Engineer: An arginine on a helix, close to a threonine-rich stretch and two lysines, marks this site on the BRCT domain of DNA ligase from Persephonella marina.

The target is: VVENIFEGKTFVFTGTLSCCSREIAQEIVERLGGHASSSVSRKTSYVVVGENPGSKYRKALSLGVQILDEKQFIEMIKDHIPDDLKDKVH

The starting minibinder, 89 residues long, is: SLARRIKNKIRRRHRRHARRILRAIENHPRLRPQLATLYQQALGIYNESMGKLAQAVAAGASDEDLGAILQSYNSRAQDILDDLKEALQ

This is the structural model for those sequences.
């Protein structure tokens, strides 16, 4: 079953995730109907902040974009991870 | 060994990233100050990652800990490449 829980949502990632690679996290967002972008704008829905984030974290704060930590991001996706990606997420 | 493979991956990726930033400086001289900052940040991340890898090997770190060093390098390098992309827009 294709789930579109992120339809209309744009995610930006910065910093290091411990649960999976950034590439896998971005793929999960795309598979769930969202869009993973490399830059933050006022239209960004969420910035997911891992450890040692770069300048995109400060930009999210200045633009008032919603910040998620890794645990919050995992909570959003944990019941929706595509079967073929489950072994790539801890 | 896994440590040697990780060392080679970081070295290759750093060389590729550094060349990309240097070419951007050549093509956009007015942006040199901010692009030079990105170059120094990339070099710093490379040197830090290689130092952490050497320390982890000396400490007998697990494959999991070694892999985390590579994953950290990749994420931090990507943030710099994203900054480069934005600067060139």
């Amino acid at each position: 079953v294709v789930e579109n829980i992120f339809e209309g949502k744009t995610f930006v990632f910065t910093g290091t995730l411990s649960c999976c690679s950034r590439e896998i996290a971005q793929e999960i967002v795309e598979r769930l109907g969202g869009h993973a972008s490399s830059s933050v704008s006022r239209k960004t829905s969420y910035v997911v902040v891992g450890e040692n984030p770069g300048s995109k974290y400060r930009k999210a704060l200045s633009l008032g974009v919603q910040i998620l930590d890794e645990k919050q991001f995992i909570e959003m996706i944990k019941d929706h991870i595509p079967d073929d990606l489950k072994d790539k997420v801890h | 060994s896994l440590a040697r493979r990780i060392k080679n991956k970081i070295r290759r990726r750093h060389r590729r990233h550094a060349r990309r930033i240097l070419r951007a400086i050549e093509n956009h001289p007015r942006l040199r100050p901010q692009l030079a900052t990105l170059y120094q940040q990339a070099l710093g991340i490379y040197n830090e990652s290689m130092g952490k890898l050497a320390q982890a090997v000396a400490a007998g770190a697990s494959d999991e800990d070694l892999g985390a060093i590579l994953q950290s390098y990749n994420s931090r390098a990507q943030d710099i490449l994203d900054d480069l992309k934005e600067a060139l827009q």

How do they meet?

Analyst: Every structure and outcome here is computed rather than measured. The binder uses its third helix. Its Asp79 and Asp82 each form salt bridges with that arginine, target Arg22, and with target Lys56. Binder Gln71, Ser75, Asp83 and Glu86 add contacts on either side.

Engineer: Do I45V and E64K together reduce the binder's affinity?

Analyst: No, predicted affinity increases, and this variant becomes the running best. Neither position 45, in the binder's second helix, nor 64, in its third, keeps contact with the target before or after. The contacts don't explain the gain, and neither edit can be credited alone.

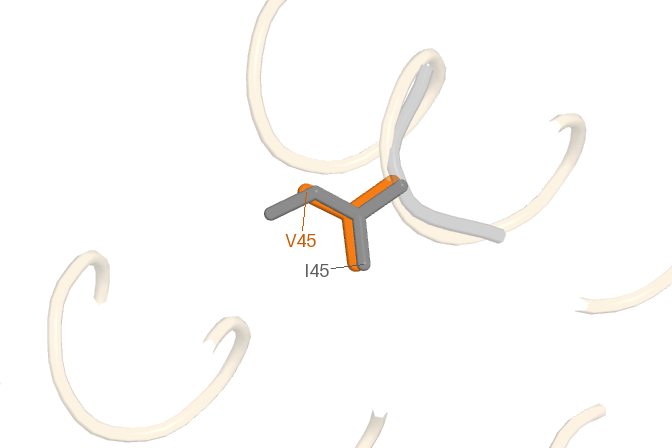
I45V, with the old side chain gray and the new one orange; target residues, blue in other close-ups, are too distant to be drawn. Here and below, any dashes link polar atoms that lie close in one sampled model; the text goes by what most predictions agree on, which may be fewer bonds.

Engineer: Would D82N disrupt binding?

Analyst: Yes, predicted binding is severely disrupted. Binder Asp82 pairs with target Arg22 and Lys56 and rests against Ser38, while the variant has no reliable placement. Asparagine keeps roughly the same shape without the charge, which suggests that the charge matters.

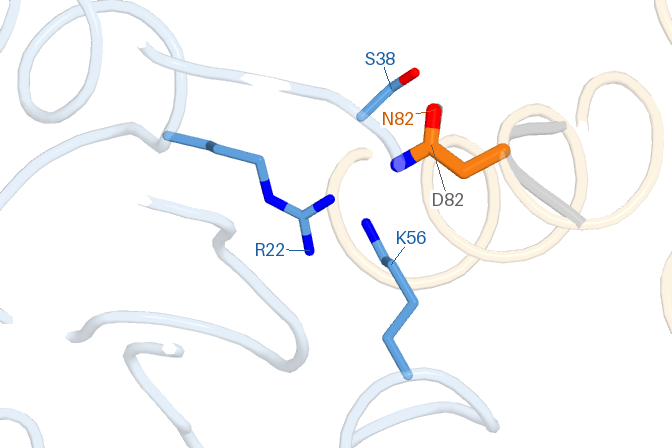
D82N laid onto the earlier pose, with target Arg22, Ser38 and Lys56.

Engineer: Is the binder worse than the running best after S75A and D79E?

Analyst: Yes, it is predicted to bind far worse, with no convincing docked position. Binder Ser75 lies against target Thr16. Binder Asp79, besides its salt bridges, hydrogen-bonds to target Thr14 and the backbones of Gly15 and Gly54. A longer glutamate may overshoot that network, though losing serine's hydroxyl could also contribute.

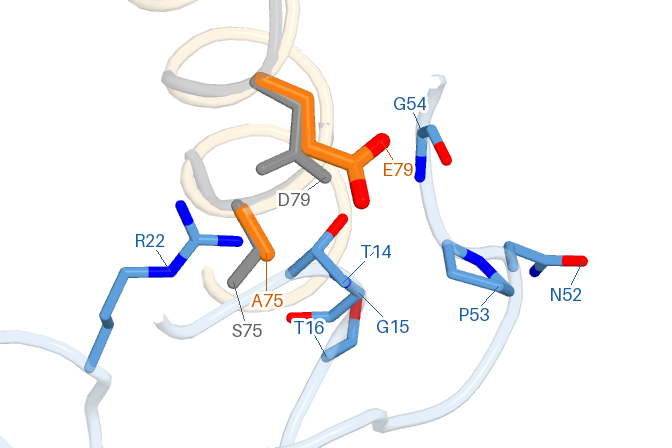
S75A and D79E laid onto the earlier pose, with target residues including Thr14, Gly15, Thr16, Arg22 and Gly54.

Engineer: In what direction, if any, would S75G move binding?

Analyst: Sharply downward, in the prediction. Glycine keeps the backbone hydrogen bond to target Arg22 but loses serine's packing against Thr16. Binder Gln78 now leans on Arg22, while binder Gln71 loses its hydrogen bonds to the target backbone at Leu17 and Cys20. Serine's side chain probably helps seat this stretch of helix.

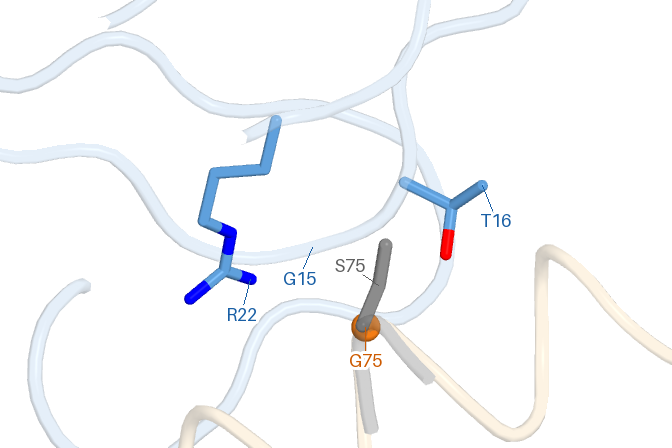
S75G, with target Gly15, Thr16 and Arg22.

Engineer: Gain, loss or no change from D83L with E86A?

Analyst: A large predicted loss, leaving the binder's position uncertain. Binder Asp83 hydrogen-bonds to target Ser55, and binder Glu86 forms a salt bridge with target Lys59. Nonpolar side chains can do neither, though the paired edits don't show which costs more.

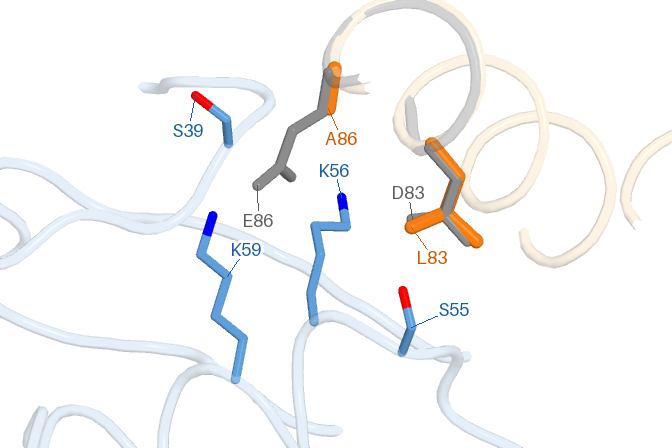
D83L and E86A laid onto the earlier pose, with target Ser39, Ser55, Lys56 and Lys59.

Engineer: Does Q71Y favor binding or disfavor it?

Analyst: It strongly disfavors predicted binding. Binder Gln71 hydrogen-bonds to the target loop's backbone at Leu17 and Cys20, whereas tyrosine yields no dependable complex. Its rigid ring probably cannot put a polar group where the amide sits.

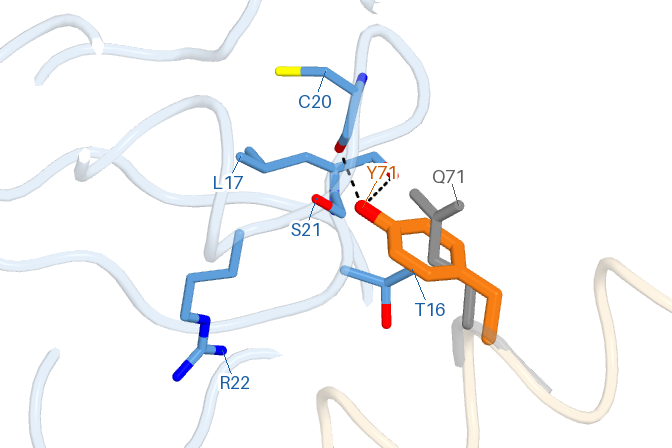
Q71Y, with target Thr16, Leu17, Cys20, Ser21 and Arg22.

Engineer: Does S72T reduce affinity?

Analyst: Yes, predicted affinity falls steeply. Both serine and threonine only graze target Thr16, but binder Asp79 loses its hydrogen bond to the backbone of target Gly54. The added methyl may shift the helix enough to disturb that network.

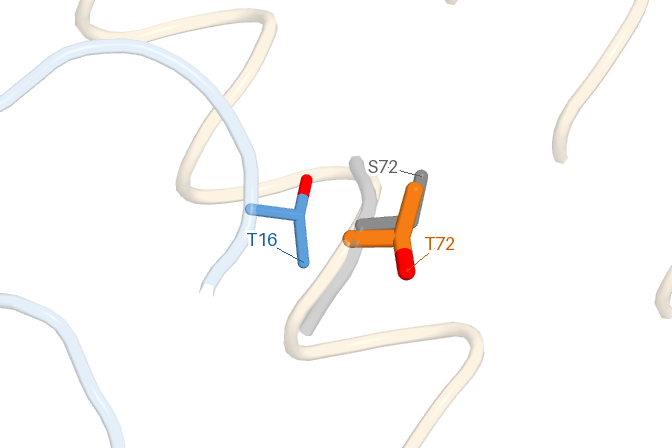
S72T, with target Thr16.

Engineer: Would L81M disrupt binding?

Analyst: No, it enhances predicted binding and joins I45V and E64K in the running best. Position 81 is on the binder's third helix, but neither leucine nor methionine steadily engages the target, so the contacts leave this unexplained.

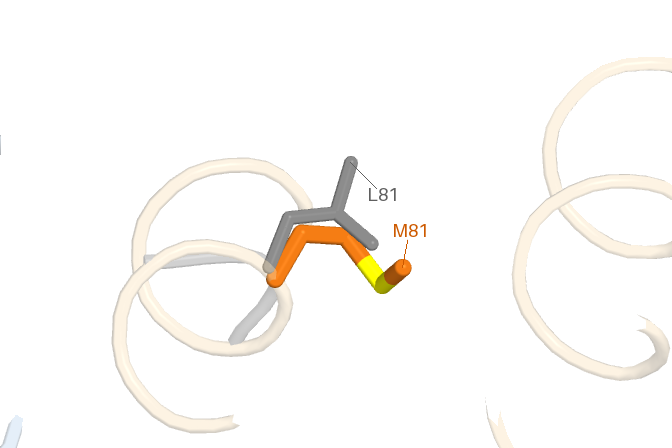
L81M, with no target residue near enough to be drawn.

Engineer: Is the binder worse after D83Q?

Analyst: Yes, it is expected to bind far worse. Aspartate hydrogen-bonds to target Ser55, while the glutamine variant cannot be placed with confidence. Glutamine can also hydrogen-bond, so aspartate's charge or shorter reach probably matters.

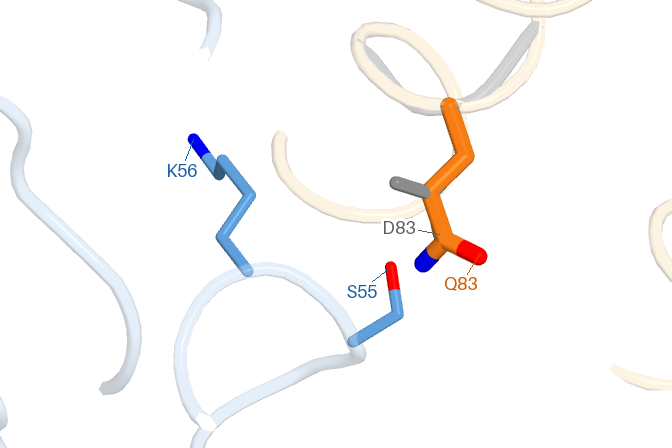
D83Q laid onto the earlier pose, with target Ser55 and Lys56.

Engineer: Which way, if any, would Q71E with R76Y move binding?

Analyst: Far downward, as modelled, with no trustworthy arrangement of the two chains. Glutamate lacks the amide hydrogens that binder Gln71 can offer the target backbone. Binder Arg76 only brushes target Thr16 and Asn52, but tyrosine there may share the blame.

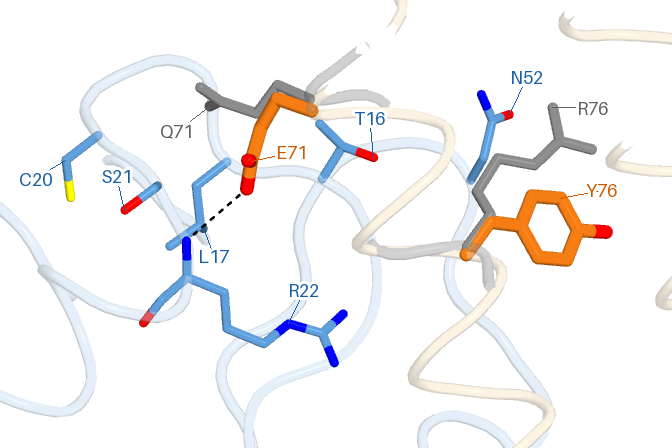
Q71E and R76Y, with target residues including Thr16, Leu17, Cys20 and Asn52.

Engineer: Gain, loss or no change from E86L?

Analyst: A predicted loss, though milder than the earlier ones. The salt bridge from binder Glu86 to target Lys59 gives way to a glancing contact with target Ser39. That charge pair seems helpful, although the binder still docks without it.

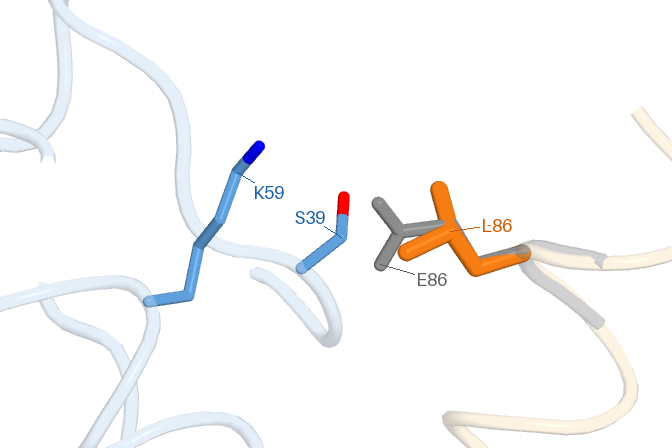
E86L, with target Ser39 and Lys59.

Engineer: Do Q78R and K85Q together favor binding or disfavor it?

Analyst: They heavily disfavor it in the prediction, and no clear binding mode emerges. Binder Gln78 only skims target Arg22, as binder Lys85 does target Ser38. A new arginine might repel Arg22, but neither edit is isolated.

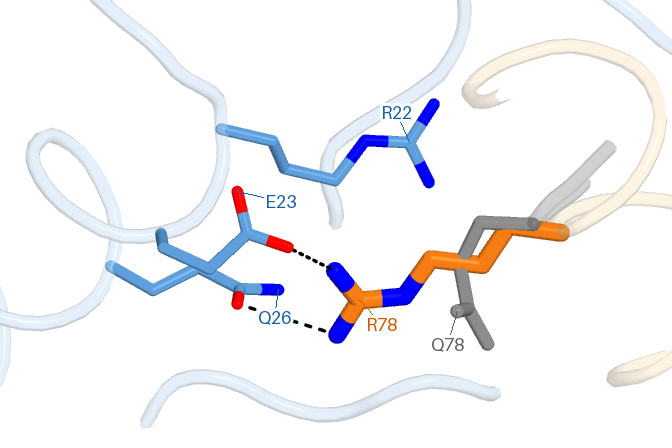
Q78R, with target Arg22, Glu23 and Gln26.

Engineer: Does Q71N reduce affinity?

Analyst: No, computed affinity increases, and the running best takes on Q71N. Binder Asn71 keeps the hydrogen bond to the backbone of target Leu17 and gives up the one to Cys20. The shorter amide may fit this loop more comfortably, though the contacts alone don't account for the gain.

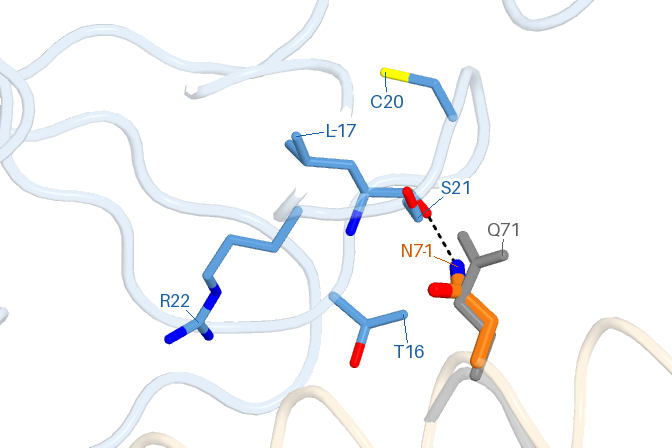
Q71N, with target Thr16, Leu17, Cys20, Ser21 and Arg22.

Engineer: Would D82Y with K85L disrupt binding?

Analyst: Yes, predicted binding suffers badly, and the docking becomes unreliable. Tyrosine cannot replace binder Asp82's salt bridges to target Arg22 and Lys56, which fits the D82N result. Binder Lys85 hardly meets target Ser38, but its edit could contribute too.

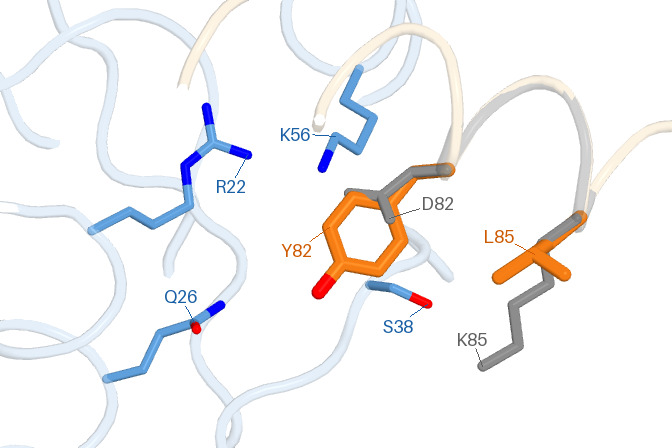
D82Y and K85L laid onto the earlier pose, with target Arg22, Gln26, Ser38 and Lys56.

Engineer: Is the binder worse than the running best after N71L?

Analyst: Yes, it is predicted to bind far worse. Leucine settles against target Thr16 and Ser21, but asparagine's hydrogen bond to the Leu17 backbone is gone. Similar size and new packing apparently cannot make up for the amide.

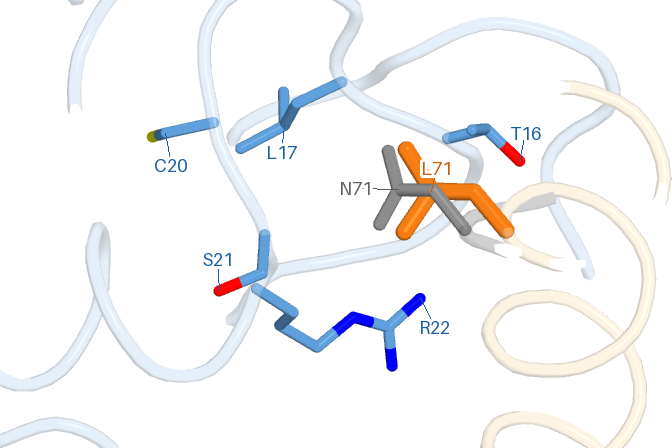
N71L, with target Thr16, Leu17, Cys20, Ser21 and Arg22.

Engineer: In what direction, if any, would D83H move binding?

Analyst: Steeply downward, by prediction. Where aspartate hydrogen-bonds to target Ser55, histidine leaves the complex poorly defined. Like leucine and glutamine, it is larger and lacks a negative charge, so a short acid seems to suit this lysine-bearing target helix.

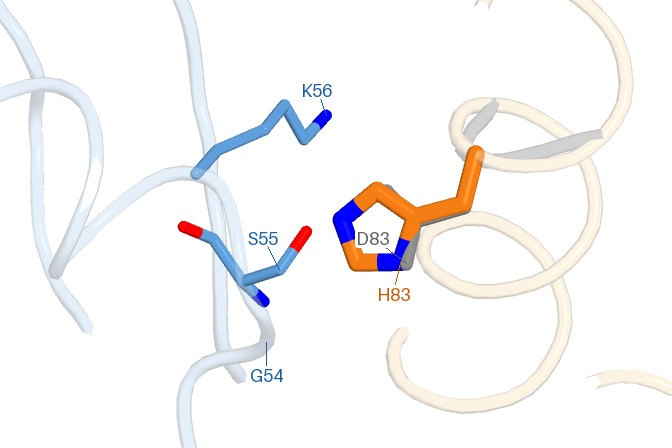
D83H laid onto the earlier pose, with target Gly54, Ser55 and Lys56.

Engineer: Which variant ranks highest overall?

Analyst: The one carrying I45V, E64K, Q71N and L81M. It is predicted to bind far better than the start, and its interface is modelled with confidence.

Its sequence is: SLARRIKNKIRRRHRRHARRILRAIENHPRLRPQLATLYQQALGVYNESMGKLAQAVAAGASDKDLGAILNSYNSRAQDIMDDLKEALQ

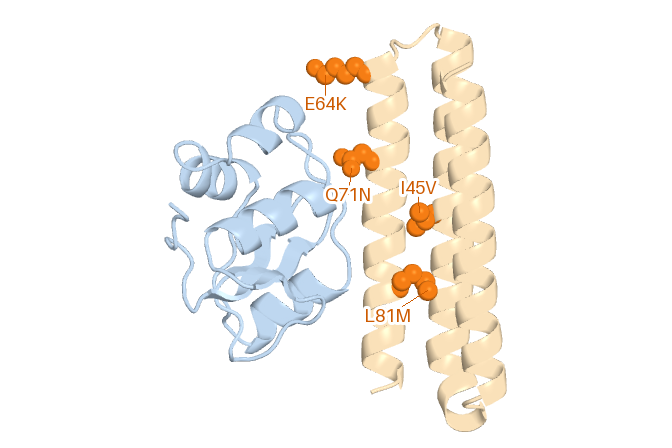
The whole final complex, with the target pale blue, the binder pale orange and the side chains that differ from the start as orange spheres.

Engineer: What does this target want from a binder?

Analyst: The predictions favor a helix with a polar, acidic face. At its center, binder Asp79 and Asp82 pair with target Arg22 and Lys56, and Asp79 also hydrogen-bonds to target Thr14, Gly15 and Gly54. Toward one end, they favor aspartate at binder position 83 for target Ser55 and glutamate at 86 for target Lys59. Toward the other, they favor serines at binder positions 72 and 75 beside target Thr16, and an amide at 71, preferably asparagine, for the backbone of target Leu17.

They argue against neutralizing the acids, trading these polar contacts for hydrophobic or aromatic side chains, and putting glycine at 75 or threonine at 72. Glutamate at 79 and arginine at 78 also look risky, though each appears only alongside another edit.